# Design review: a minibinder against a Spirochaetales NTPase

Target NTPase sequence: MVAARDGGKTTRLKQLIEQAQHAGLKVSGVIALANPEKTWYRLKDLSSTESRLALSSQINLGTERIGRFSISSDVFAWANALIEQSMATTELIVFDEIGKLELQGGGLAPSFRKALDETSCNILASVRDEHVEAVLKCFAIDASHLSIVKVEKEE

Starting 69-residue binder: MKIVRFEFKNESGKKYILQIVYDEETGLLYVQLVESLEEAEAKAETLDSSPDTFVFGFDEPIIAVPKER

Computed backbone of the complex, before any changes:
Amino acid sequence: MVAARDGGKTTRLKQLIEQAQHAGLKVSGVIALANPEKTWYRLKDLSSTESRLALSSQINLGTERIGRFSISSDVFAWANALIEQSMATTELIVFDEIGKLELQGGGLAPSFRKALDETSCNILASVRDEHVEAVLKCFAIDASHLSIVKVEKEE
Amino acid sequence: MKIVRFEFKNESGKKYILQIVYDEETGLLYVQLVESLEEAEAKAETLDSSPDTFVFGFDEPIIAVPKER
Repeated sequence: MVAARDGGKTTRLKQLIEQAQHAGLKVSGVIALANPEKTWYRLKDLSSTESRLALSSQINLGTERIGRFSISSDVFAWANALIEQSMATTELIVFDEIGKLELQGGGLAPSFRKALDETSCNILASVRDEHVEAVLKCFAIDASHLSIVKVEKEE
Repeated sequence: MKIVRFEFKNESGKKYILQIVYDEETGLLYVQLVESLEEAEAKAETLDSSPDTFVFGFDEPIIAVPKER
């Protein structure tokens, strides 16, 4: 089966996760779901059917912001907690959209650091091209132990 | 070309490899599920669109950290 090149980020990650789960891999973590206009993002728990509204450009979710988005610190606390609780029983932890929030110490940074430093789980993280080097440095990810799927050049 | 391999065992103890191959020339990412390293190497060389292979056009990098240290 061949997926379309522009099948959407969520579609790409869900397909990968579904394949892994069909083979019996125990997967935890979150993916980011957005509407087409990118005015909100929900975090979906990969180990359940639950998702929660984490970012919005249209409603106030709390005092924290990043760019045009209001941030729900409660939803990120929920996501970090469920990820941290799953670490002992999971084989693959997925972190969708590691970026500016995590580089500032927020967002999924607590669970991401713990997964990297304190577990032997396989970890898969999506990261925007502009943040790859900063994420490797900030989280002390040893390039000798990983493969980075790099964005091409676009001229 | 960059390759990452996640080895694991299912509940019955059968070994699998989830292989992620990034073709730097096309910008396409191939996700393959295979049962041995020999099969993984062969599929990485062909990069075909067989029924066992998911192909993605990715414009965002993926950081993969394997469990083996």

The site combined a target strand, Asn122 to Ser126, with a helical face bearing Lys9, Arg12, Gln15, Leu16 and Gln19. Binder residues 61 to 65, mostly in strand 5, paired with the target backbone from Ile123 to Val127. Binder strand 4 lay against the helix, while strand 1 reached target Leu25, Leu92 and Asn122.

All structures and binding effects described here were computed, not measured. Substitutions were always in the binder, and each variant was compared with the parent sequence, meaning the best design up to that point.

## 1. p.Ile3Tyr

Ile3, in strand 1, only grazed target Ser147. With tyrosine, the variant was expected to bind about equally well, and the parent sequence was kept. Tyr3 found no steady partner, suggesting that the ring had little to contribute. The pose also shifted, and binder Lys67 lost its packing against target Asn122.

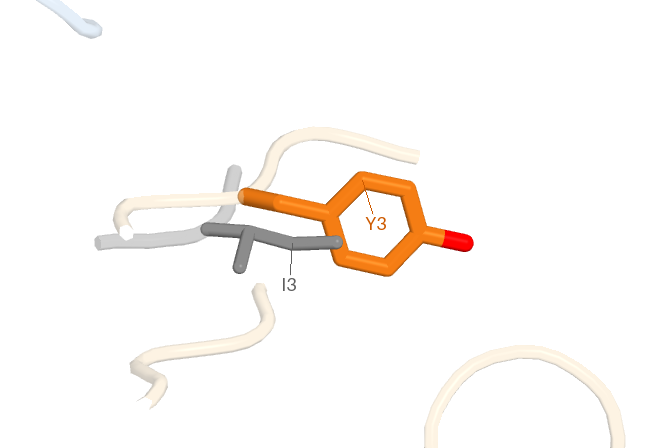
Close-up of p.Ile3Tyr, with the old binder laid onto the new pose, the old side chain gray and the new one orange; target residues, blue elsewhere, were too distant to draw. Dashes in these pictures mark polar contacts in a single prediction; some don't hold up in repeat predictions, and the text doesn't count them.

## 2. p.Glu60Asp

Loop residue Glu60 formed a salt bridge with target Lys9 but sat near the like charge of target Glu97. Predicted binding was essentially unchanged, so glutamate stayed. Asp60 preserved the bridge and touched target Arg128; apparently either acid could serve here.

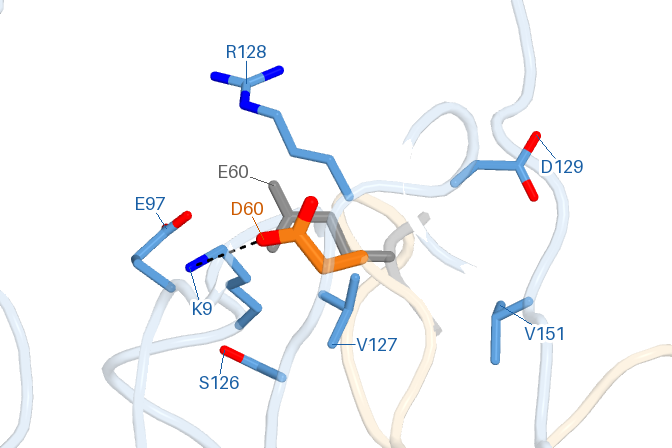
p.Glu60Asp near target Lys9, Glu97, Arg128 and Asp129.

## 3. p.Phe6Met

In strand 1, Phe6 rested against target Leu92, Asn122 and Leu124. This variant was expected to be a stronger binder and became the parent sequence. Met6 retained Asn122 and Leu124, perhaps fitting them more easily than a rigid ring could. Elsewhere, binder Arg69 reached target His145, and binder Pro61 left target Arg128.

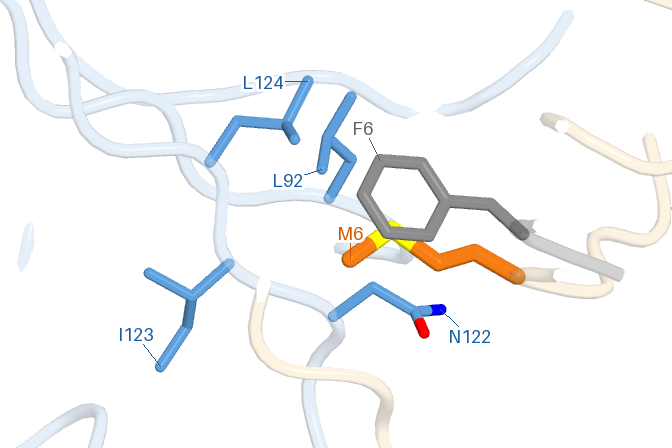
p.Phe6Met beside target Leu92, Asn122 and Leu124.

## 4. p.Met6Gln/p.Phe58Ile

Met6 contacted target Asn122 and Leu124, while loop residue Phe58 brushed target Lys150 and Val151. The pair was expected to give a weaker binder and was dropped. Gln6 hydrogen-bonded to Asn122, and Ile58 had no lasting contact. Trading nonpolar packing for a polar amide may have outweighed contacts gained elsewhere, though neither substitution was tested alone.

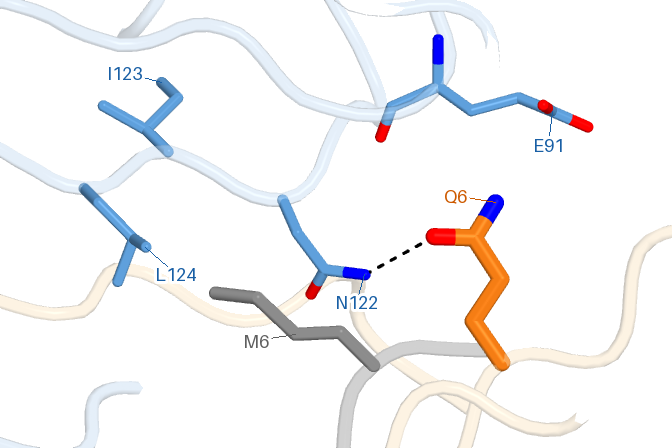
p.Met6Gln with target Glu91, Asn122 and Leu124.

## 5. p.Val65Trp

Val65, in strand 5, touched target Leu116 and shared a backbone hydrogen bond with target Ile123. A weaker binder was predicted, and valine remained. The variant could not be placed reliably, so its contacts were unknown. Tryptophan was plausibly too bulky for a site that accommodated a small, strand-favoring residue.

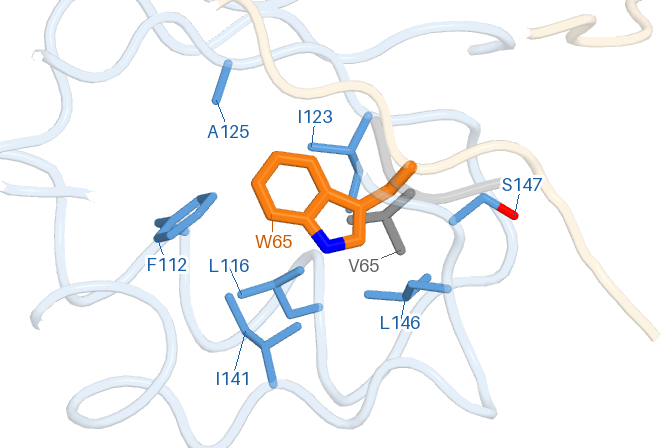
p.Val65Trp among target Phe112, Leu116, Ile123 and Leu146.

## 6. p.Phe56Val

Phe56, in strand 4, lay against Arg12 of the target helix. The variant was expected to be a much weaker binder and was set aside. No dependable model of the complex emerged. An aromatic ring can cover much of an arginine side chain, and valine probably lacked that reach.

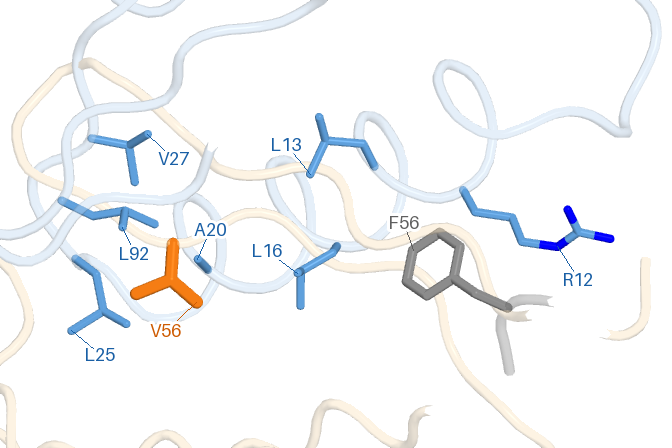
p.Phe56Val laid onto the earlier design's pose, with target Arg12, Leu13 and Leu16.

## 7. p.Glu11Met/p.Leu29Met

Loop residue Glu11 skimmed target Gly24 and Lys26; Leu29, in strand 3, had no consistent partner. The variant was expected to be neither a stronger nor a weaker binder, and the parent sequence stood. Met11 remained peripheral, Met29 reached target Val149, and binder Pro61 regained target Arg128. These additions seemed to count for little.

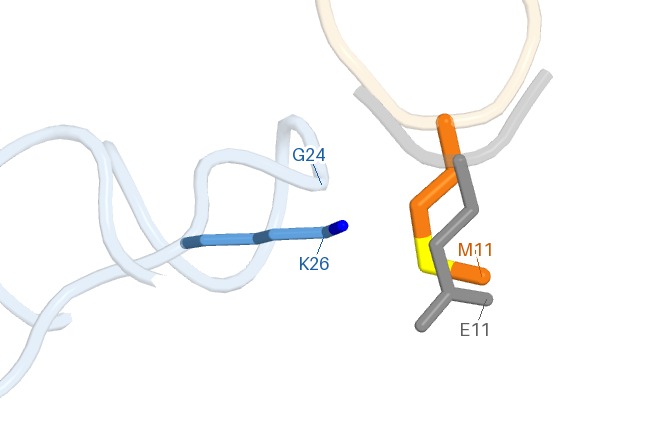
p.Glu11Met near target Gly24 and Lys26.

## 8. p.Ala64Gln/p.Lys67Leu

Ala64, in strand 5, lightly touched target Ile123, Leu124 and His145 to Ser147. Loop residue Lys67 lay along target Ser120 to Asn122, its backbone hydrogen-bonded to the last. A far weaker binder was expected, and neither substitution was kept. The binding mode was left unresolved. Glutamine may have crowded the strand pairing, or leucine may have suited the polar surface poorly; the effects were not separated.

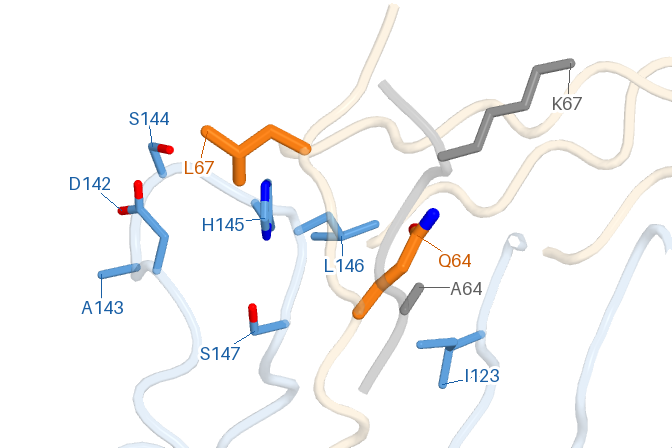
p.Ala64Gln/p.Lys67Leu laid onto the earlier design's pose, with target Ile123 and Asp142 to Ser147.

## 9. p.Pro61Val

Just before strand 5, Pro61 made a backbone hydrogen bond with target Val127 and touched target Asp129 and Val132. Valine was expected to make a weaker binder, so proline stayed. The contacts did not explain this: Val61 kept them all and added target Lys150, although binder Lys67 lost target Ser120. Proline's rigidity may have helped shape the loop.

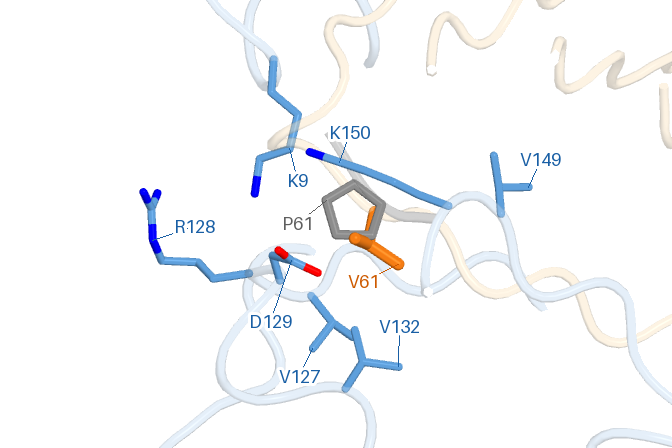
p.Pro61Val with target Val127, Asp129, Val132 and Lys150.

## 10. p.Ile63Trp

In strand 5, Ile63 paired with the backbone of target Ala125 and nestled against target Val127 and Ile141. The prediction was for a much weaker binder, and the variant was discarded. Its position on the target was uncertain. The large indole probably could not fit this hydrophobic space without prying the strands apart.

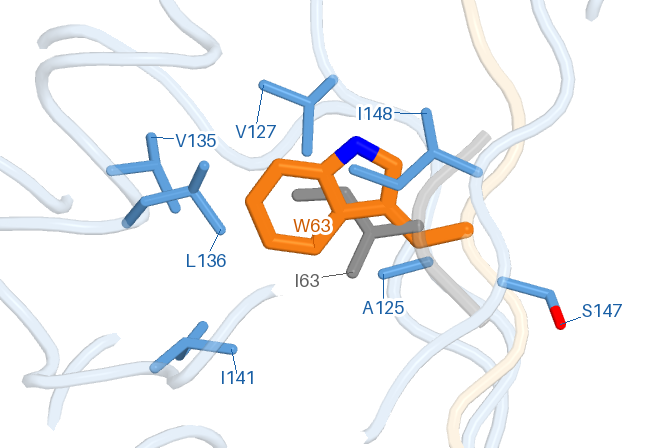
p.Ile63Trp among target Ala125, Val127, Val135 and Ile141.

## 11. p.Glu11Ile/p.Leu18Phe

Glu11 sat at the fringe of target Gly24 and Lys26, while Leu18, in strand 2, contacted target Leu16 and Leu124. Expected to be a weaker binder, this variant went no further. Ile11 stayed marginal, and Phe18 kept Leu16 but exchanged Leu124 for target Ala20 and Leu92. The ring may have fitted less well, but its effect was not isolated.

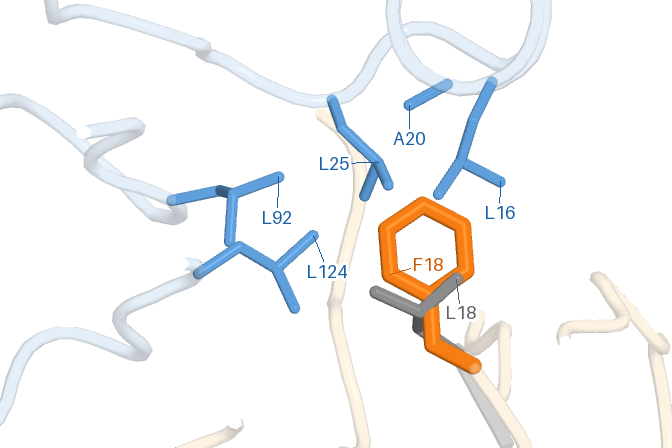
p.Leu18Phe with target Leu16, Ala20, Leu92 and Leu124.

## 12. p.Phe54Ile/p.Phe58Pro

Phe54, in strand 4, covered target Gln15, Leu16 and Gln19; Phe58 only just reached target Lys150 and Val151. Together the substitutions were expected to yield a stronger binder, and both entered the parent sequence. Ile54 met target Arg12, Gln15 and Leu16, while Pro58 grazed Lys150. The backbones of binder Glu7 and Asp52 gained hydrogen bonds to target Asn122 and Gln19, respectively. Isoleucine favors strands and proline stiffens loops, so either could have helped.

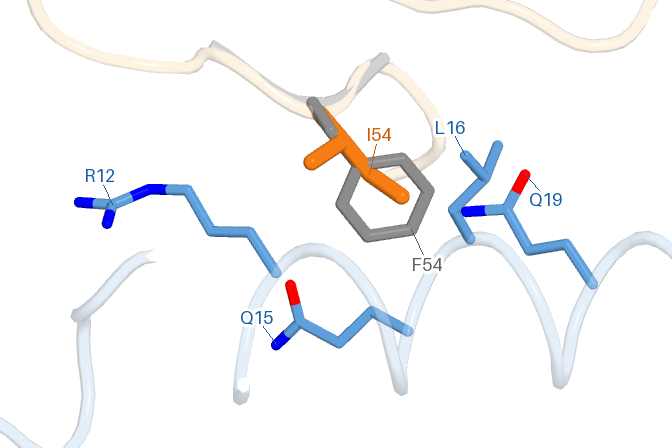
p.Phe54Ile against target Arg12, Gln15, Leu16 and Gln19.

## 13. p.Ile62Leu

Ile62, in strand 5, leaned on target Ser126. A stronger binder was expected, and leucine was carried forward. Leu62 touched both Ser126 and target Leu124, probably because it branches farther from the backbone. Meanwhile, binder Met6 gave up Leu124, and binder Arg69 lost a hydrogen bond to the backbone of target Leu116.

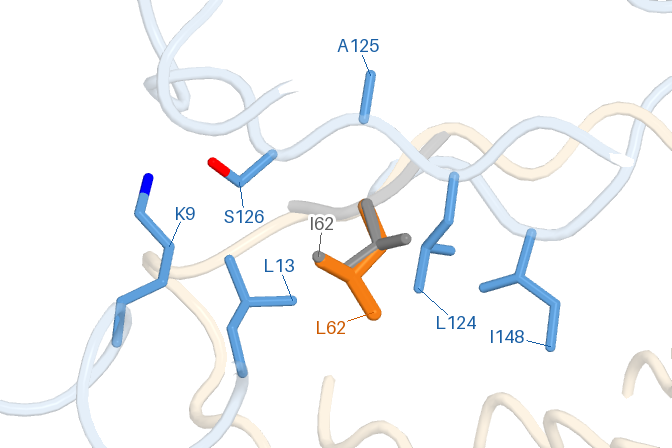
p.Ile62Leu beside target Leu13, Leu124 and Ser126.

## 14. p.Glu11Leu/p.Ala64Leu

Glu11 now rested on target Lys26, and Ala64 made glancing contact with target Ile123, Leu124 and Leu146 to Ile148. The variant was expected to be a weaker binder and was not retained. Leu11 lost Lys26, whereas Leu64 engaged target Leu124, Ser147 and Val149, with a backbone hydrogen bond to Ser147. Binder Glu7 lost its bond to target Asn122, and binder Tyr16 left target Leu25. These losses may have outweighed the local gain.

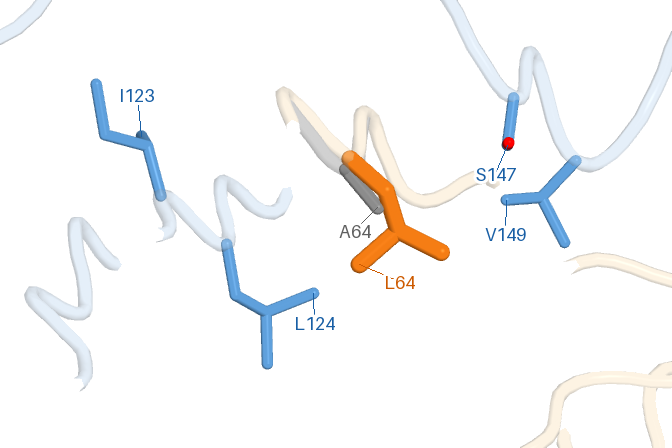
p.Ala64Leu with target Ile123, Leu124, Ser147 and Val149.

## 15. p.Phe8Leu

Phe8, in strand 1, contacted target Leu25, Glu91, Leu92 and Asn122. The leucine variant was expected to be a stronger binder and replaced the parent sequence. Leu8 kept all these partners except Leu92, so added contact was not the explanation. A smaller side chain may have settled with less strain.

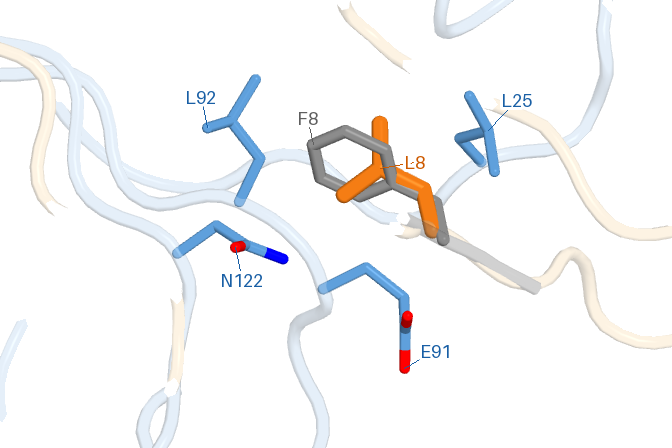
p.Phe8Leu among target Leu25, Glu91, Leu92 and Asn122.

## 16. p.Met6Tyr/p.Gly27Asp

Met6 touched target Asn122, while Gly27, in strand 3, had no stable contact. The result was expected to be a weaker binder, leaving the parent sequence unchanged. Tyr6 still met Asn122, and Asp27 brushed target Lys150. Binder Arg69 gained a hydrogen bond to target Thr119, but binder Glu7 lost its bond to Asn122. Either restoring a ring at position 6 or removing glycine's flexibility could have been responsible.

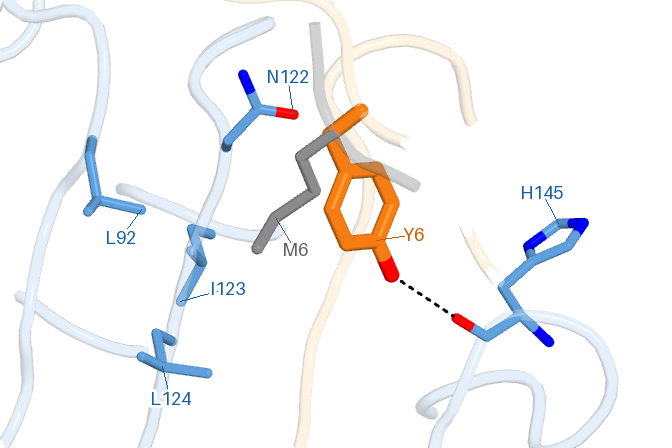
p.Met6Tyr near target Leu92, Asn122 and Leu124.

## The resulting design

Variant 15 was the best overall, carrying p.Phe6Met/p.Phe8Leu/p.Phe54Ile/p.Phe58Pro/p.Ile62Leu. It was expected to be a much stronger binder than the start, and its interface was modelled with confidence.

Final binder sequence: MKIVRMELKNESGKKYILQIVYDEETGLLYVQLVESLEEAEAKAETLDSSPDTIVFGPDEPLIAVPKER

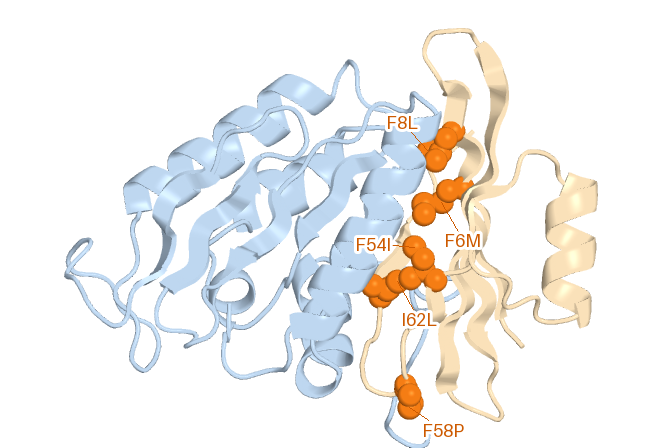
The whole final complex, with the target pale blue, the binder pale orange and side chains that differ from the start as orange spheres.

## What this target wants from a binder

The predictions favored intact backbone pairing from binder Pro61, Ile63 and Val65 to target Val127, Ala125 and Ile123. This stretch did best with proline at 61, leucine at 62 and moderate aliphatic side chains at 63 and 65. At its flanks, binder position 60 accepted either acid, and binder Lys67 formed a salt bridge with target Glu91 in the final model.

Against the target helix, the predictions favored aromatic Phe56, along with Ile54 and loop residue Pro58 as a pair. Near target Asn122, they preferred nonaromatic hydrophobic residues: methionine at binder position 6 and leucine at 8.

The changes to avoid were tryptophan at 63 or 65 and valine at 56 or 61. Larger residues at 64, phenylalanine at 18, leucine at 67 and glutamine or tyrosine at 6 were also suspect, though tested only in combinations. No variant with a hydrophobic residue at 11 improved predicted binding.